# Side-chain requirements of a minibinder for polyphosphate glucokinase

The target is polyphosphate glucokinase from Actinomycetota: MLNDADAAGVAEVAFGAARGVKGTVIVLTLGTGIGSAVFTDGHLLTNTELGHLELDGHEAEKRASTKAKDDHELSWSHWARRVQKYLHHLEMLFSPELFVLGGGVSRKAEKFLPLIEGVRAEIVPAQLQNNAGIVGAGMAAAAAADDAG

The starting design is a 72-residue minibinder: SPREVRERAERELDVANSAIMAHISRNAAYFLDGSGTPERKRRIEEMRERLHVRFQKAFKAFIAAEKAEANQ

Modelled complex:
């Protein structure tokens, strides 16, 4: 059984932004917290919780999640610098080839990705994990219809 | 209207995304570590390709519709 963050990562590796990427891929889901899924050559390292890593005495998800941005009314530039710091920290630990940034905020990637600097890994927005309402009533109805067919 | 076009595209994108997530959920062992008989793996990969095509079509349509709505 896959938790939500791992399933999101599998979606991007199997269908989306990380398809065919060799090496280490970190899929981050930015929302209320930060979900994580780590892959090595397409193989999932289950049940990571990288949003709970502490940076400067604070959990990363309390600083860099989309909820954090909204709660503190951060500008795109201020929030992007927090994300940048977090990605630098992860890059030091994992040396990934690719970061995939998901969550509803990824639909606004053009507003913040260009502001992230100094990260050696490629950074791309998720294709499937832009979940601003995507999993609502439509998802339930579609899943039921597919099962019936 | 551009808004109506974008709304329809968004609903189809939701459907395509949901179908992918259901497929992953049903076949978690395969996507986790490649488990399965050869026949089951073939069926999973065939459905993966159909879902991929559906999703990419819906994704492109939504992005185009979103841009058109923003430019009105």
């Amino acid at each position: 059984m896959l938790n939500d963050a791992d399933a999101a990562g599998v979606a991007e590796v199997a269908f989306g932004a990380a398809r065919g990427v060799k090496g280490t891929v970190i899929v981050l889901t930015l929302g209320t917290g930060i979900g994580s899924a780590v892959f090595t050559d397409g193989h999932l390292l289950t049940n990571t919780e990288l949003g709970h890593l502490e940076l400067d005495g604070h959990e990363a998800e309390k600083r860099a999640s989309t909820k954090a941005k909204d709660d503190h009314e951060l500008s795109w530039s201020h929030w992007a610098r927090r994300v940048q710091k977090y990605l630098h920290h992860l890059e030091m630990l994992f040396s990934p080839e690719l970061f995939v940034l998901g969550g509803g905020v990824s639909r606004k990637a053009e507003k913040f990705l260009p502001l992230i600097e100094g990260v050696r890994a490629e950074i791309v927005p998720a294709q499937l994990q832009n979940n601003a309402g995507i999993v609502g009533a439509g998802m339930a109805a579609a899943a039921a219809a597919d099962d019936a067919g | 209207s551009p808004r109506e076009v974008r709304e329809r595209a968004e609903r189809e994108l939701d459907v395509a995304n949901s179908a992918i997530m259901a497929h992953i959920s049903r076949n978690a062992a395969y996507f986790l570590d490649g488990s399965g008989t050869p026949e089951r793996k073939r069926r999973i990969e065939e459905m993966r390709e159909r879902l991929h095509v559906r999703f990419q079509k819906a994704f492109k349509a939504f992005i185009a519709a979103e841009k058109a709505e923003a430019n009105q």

The site combines a nonpolar helical surface, formed by target A7, V10, A11, A14 and F15, with loops carrying L2, R19, Q127 and L128. Binder helix 1 lies against that surface and target L128 and forms a salt bridge with target R107. Helix 2 covers target L2 and V10, while helix 3 runs past target F15, R19 and Q127.

Structures and binding outcomes alike are computed here, with no measured affinity to support them. Each step edits the incumbent, the best design so far, and only a variant that ranks better replaces it.

## Helices 1 and 3 along the site

Step 1 makes F62Y in helix 3, and the variant ranks worse. Binder F62 only grazes target R107, and with tyrosine the complex cannot be modelled reliably. The contacts therefore do not explain the cost of the added hydroxyl.

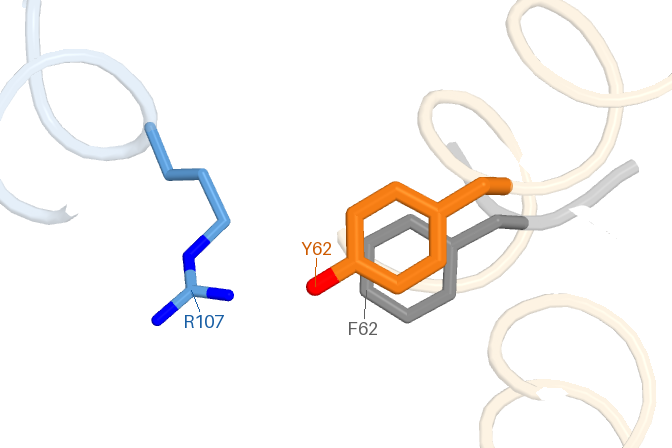
F62Y beside target R107, with the old side chain in gray, the new one in orange and target residues in blue. These views use one predicted model apiece and draw its polar contacts as dashes; the discussion ignores those that don't recur across predictions.

In step 2, S25Y in helix 1 comes out far ahead in the prediction and is carried forward. Serine has no steady partner, whereas tyrosine, in a shifted pose, hydrogen-bonds to target D4 and rests against A7 and I134. The longer side chain probably spans a gap, offering a ring to the nonpolar residues and a hydroxyl to the carboxylate.

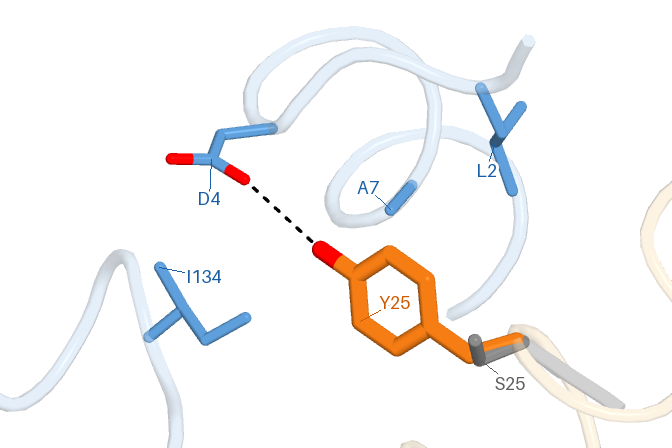
S25Y with target L2, D4, A7 and I134.

Step 3 introduces Q56Y in helix 3, and predicted affinity decreases sharply. Glutamine hydrogen-bonds to target Q127 and the backbone of F15, while tyrosine merely brushes Q127. Binder L51 also loses its packing on target F15, binder H52 its bond to that residue's backbone, and binder F59 its contact with target Q127. A bulky ring in place of the amide seems to unseat this stretch of helix.

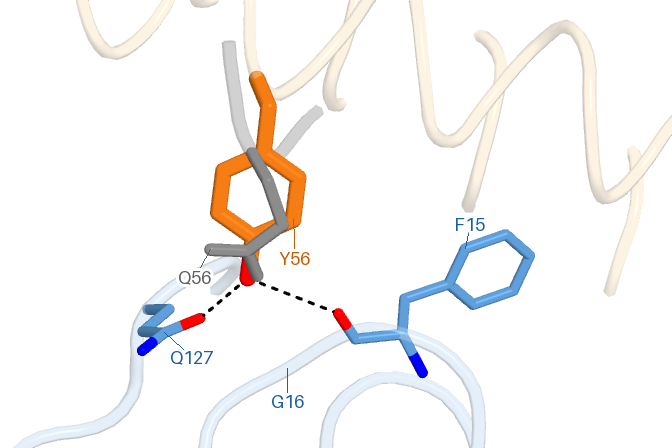
Q56Y with target F15, G16 and Q127.

Y25L, in step 4, is far inferior by the score. The incumbent's tyrosine engages target D4, A7 and I134, but the leucine variant has no dependable placement. Leucine is shorter and cannot donate a side-chain hydrogen bond, which suggests that hydrophobicity alone is insufficient here.

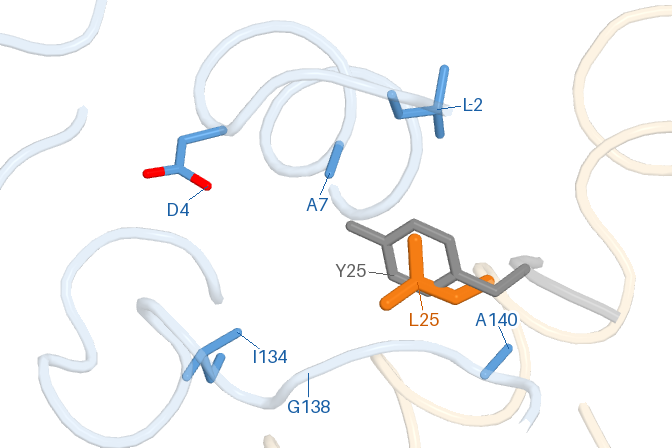
Y25L with target residues including D4, A7 and I134.

Step 5, H52Y in helix 3, ranks better and gives the next incumbent. Histidine hydrogen-bonds to the target F15 backbone and to R19, against which it also packs. Tyrosine shows neither bond in this model but lies against both residues. Its broader ring may suit the phenyl group and the long arginine side chain well enough to compensate.

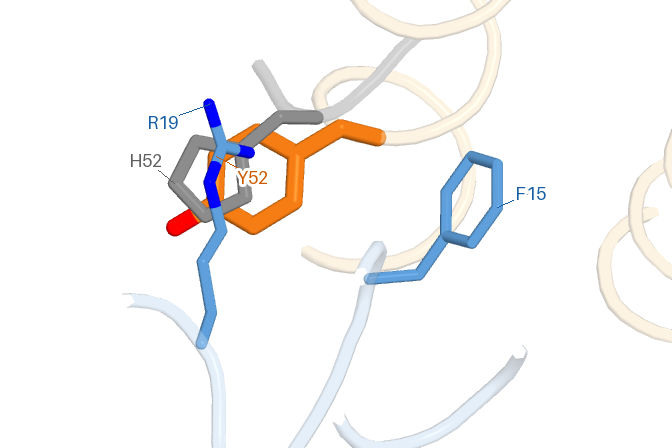
H52Y with target F15 and R19.

With D14E in helix 1, step 6 leaves predicted affinity essentially unchanged, so aspartate stays. Its marginal contact with target G133 gives way to no steady contact, the pose moves, and binder R48 parts from target A14. Neither acid appears to contribute much to the interface.

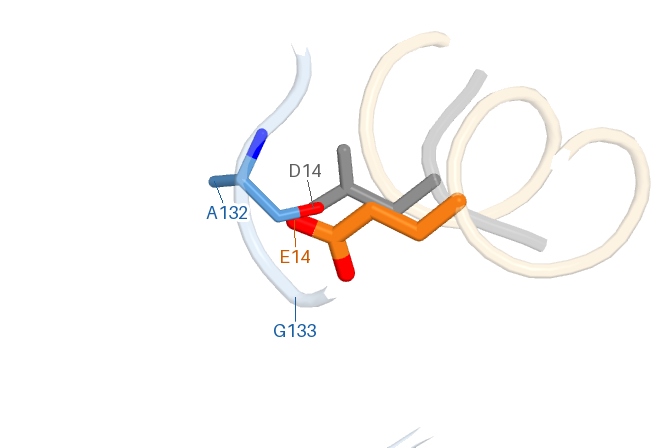
D14E with target A132 and G133.

Step 7 shortens a helix 1 side chain through I24V, and the variant comes out behind in the prediction. Isoleucine touches target V10, A11 and F15, whereas valine touches A7 and V10. Although binder M21 picks up target A11, the lost reach to F15 plausibly accounts for the decline.

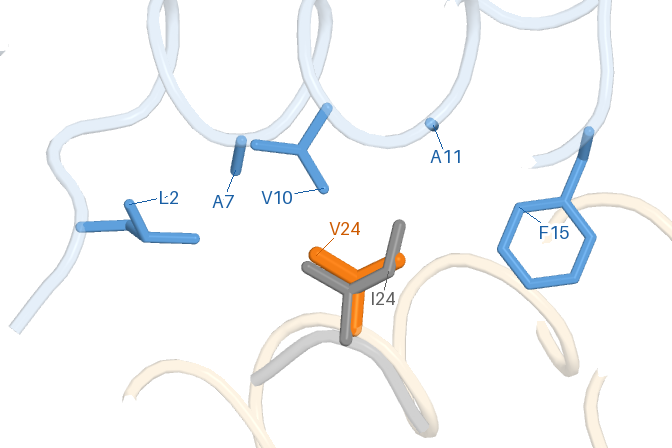
I24V with target L2, A7, V10, A11 and F15.

In step 8, L51P in helix 3 ranks far worse. Leucine sits against target F15, which proline scarcely reaches, and a new contact from binder H23 to that ring does not compensate. Proline also lacks the backbone amide hydrogen that a helix uses, so distortion may add to the loss of packing.

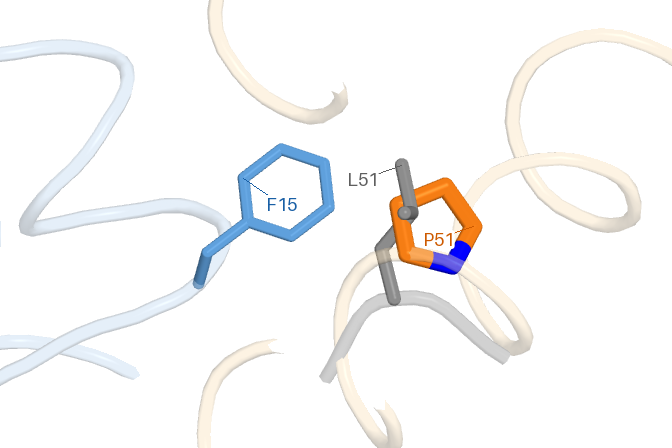
L51P with target F15.

## The target's N-terminal loop and helical face

Step 9 places L32R in helix 2, and predicted affinity increases, so the edit is kept. Arginine preserves leucine's contact with target L2, adds one with T46 and hydrogen-bonds to the M1 backbone. Binder A28 also gains contact with target M1. A long aliphatic stem with a polar tip seems well matched to loops that offer both side chains and free backbone groups.

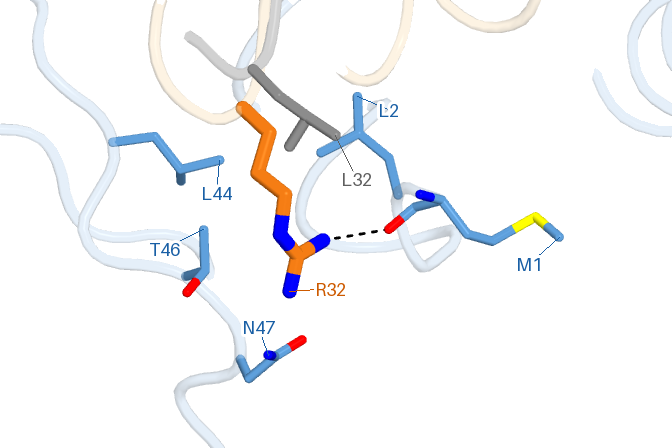
L32R with target M1, L2, L44, T46 and N47.

Y52V, the helix 3 edit of step 10, is inferior by the score. Valine still touches target F15 and R19 but cannot supply the hydrogen bond to R19 that tyrosine makes in this incumbent. The pose shifts, bringing binder F31 onto target F15, while binder E49 loses its salt bridge to target R19 and binder A28 leaves target M1. The large ring may help to set the binder's orientation.

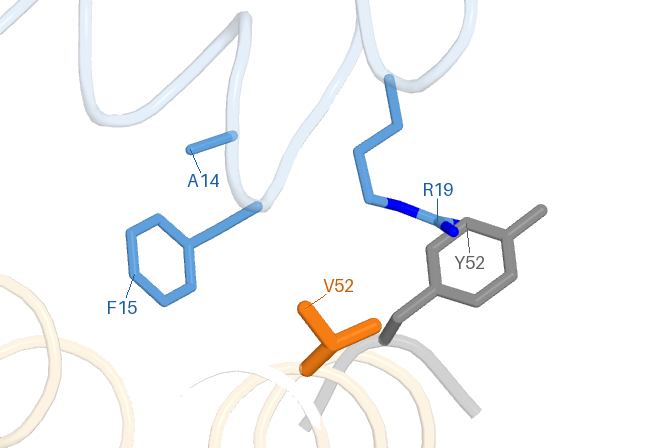
Y52V with target A14, F15 and R19.

Step 11 returns to helix 1 with Y25A, which ranks worse. Tyrosine here bonds to target D4 and lies against A7 and A141, while alanine holds no steady contact. The binder moves, and its I24 loses target A7. Taken with serine and leucine, this points to a need for both reach and a polar tip, although the contacts do not explain why leucine incurs the larger penalty.

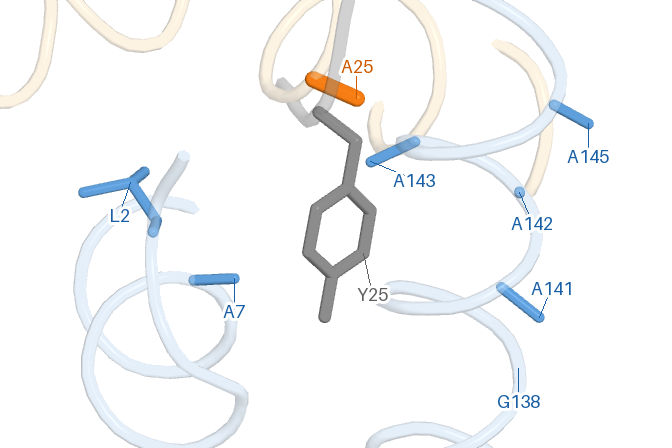
Y25A with target residues including L2, A7, G138 and A141.

Predicted affinity decreases steeply in step 12, with M21V in helix 1. Methionine lies against target A7 and A137, and the valine variant yields no trustworthy complex. A long, flexible side chain can probably reach these small residues where a short, β-branched one, also less favorable in a helix, cannot.

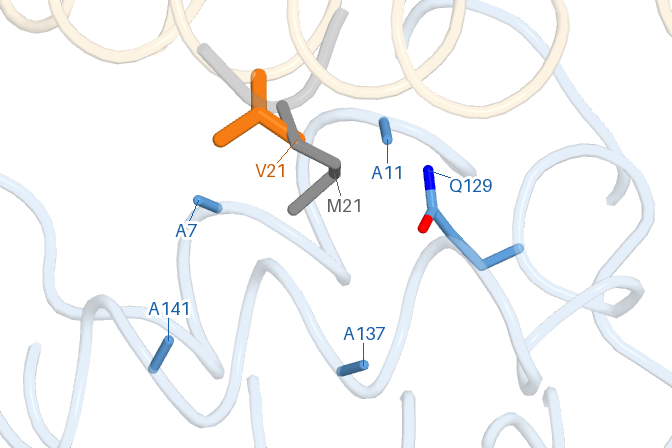
M21V with target A7, A11, Q129, A137 and A141.

## Helix 2 against target V10 and T46

Step 13 makes F31Y, which is superior by the score and becomes the incumbent. Both rings rest on target V10, and the hydroxyl shows no new partner, so the contacts leave the gain unexplained.

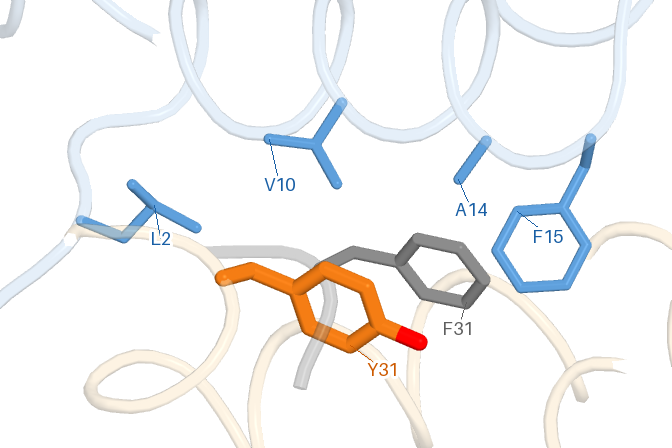
F31Y with target L2, V10, A14 and F15.

Y31W in step 14 ranks about level, and tyrosine is retained. Tryptophan keeps target V10 and extends to A14. Binder R32 regains its bond to the target M1 backbone, absent in the incumbent, while binder Y52 loses its bond to target R19. There appears to be room for a larger ring, with gains and losses perhaps cancelling.

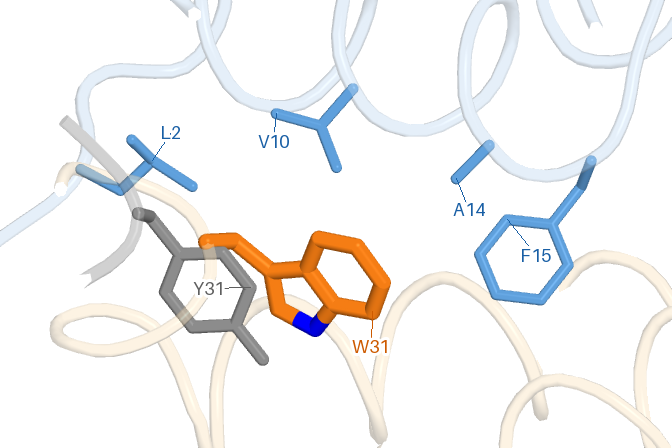
Y31W with target L2, V10, A14 and F15.

In step 15, R32P falls behind in the prediction. Arginine in this incumbent touches target T46, while proline touches both L44 and T46 and forms a backbone-to-backbone hydrogen bond with L44. These added contacts do not account for the result. One possibility is that proline strains helix 2 by more than they repay.

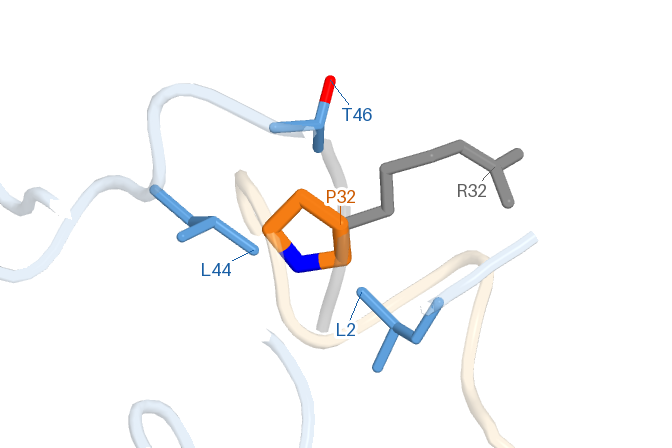
R32P with target L2, L44 and T46, the old binder laid onto the new pose.

## The target's Q127 loop and F15 region

Step 16 combines L13Y in helix 1, Y31F in helix 2 and R48K in helix 3; the variant ranks better, and all three edits are kept. Binder L13 has no steady partner, whereas Y13 hydrogen-bonds to the target Q127 backbone. Position 31 remains on target V10. Lysine at 48 gives up arginine's contact with target A14 but stays against F15 and near the like charge of R19.

The pose also shifts. Binder N17 gains a bond to the target Q129 backbone, binder S18 packs against target I134 and bonds to its backbone, and binder Y52 loses its bond to target R19. The new backbone bonds may contribute, but no single edit can be credited.

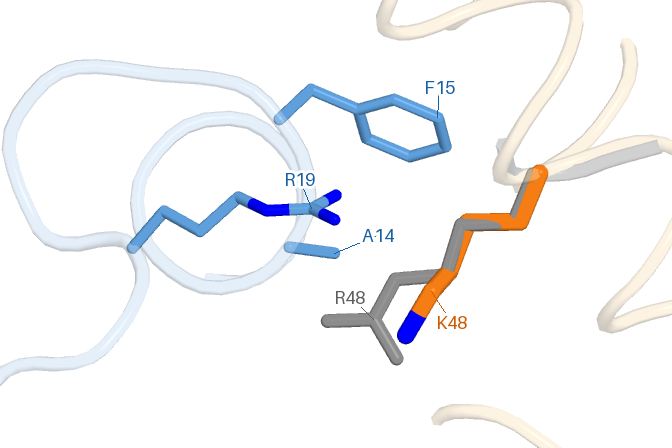
R48K with target A14, F15 and R19, the old binder laid onto the new pose.

## The interface as a whole

The step 16 variant is the best overall, ranking far better than the start with a confidently predicted interface. It differs from the start by L13Y, S25Y, L32R, R48K and H52Y, position 31 having returned to phenylalanine.

Its sequence is: SPREVRERAEREYDVANSAIMAHIYRNAAYFRDGSGTPERKRRIEEMKERLYVRFQKAFKAFIAAEKAEANQ

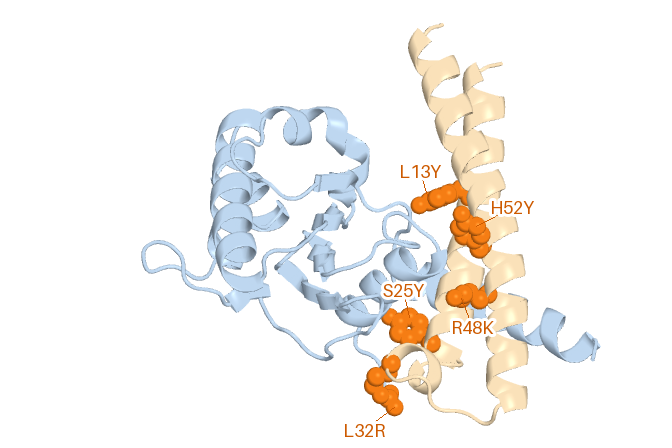
The whole final complex, with the target in pale blue, the binder in pale orange and side chains that differ from the start as orange spheres.

On helix 1, the predictions favor side chains long enough to reach the target's nonpolar face: methionine at binder position 21, isoleucine at 24 and tyrosine at 25, whose hydroxyl meets target D4. On helix 3, they favor leucine at 51 against target F15, tyrosine at 52 against F15 and R19, and glutamine at 56 bonding to Q127 and the F15 backbone. On helix 2, position 31 accommodates an aromatic ring over target V10, with tyrosine ahead of phenylalanine when compared alone, and arginine is preferred at 32. Binder Y13 and K48 are supported only as part of a combination.

The predictions disfavor shorter side chains at binder positions 21, 24, 25 and 52, and proline at the helical positions 32 and 51. They also argue against adding tyrosine indiscriminately: it does well where it finds a surface to cover, but is best avoided at 56, where it displaces a hydrogen-bonding amide, and at 62.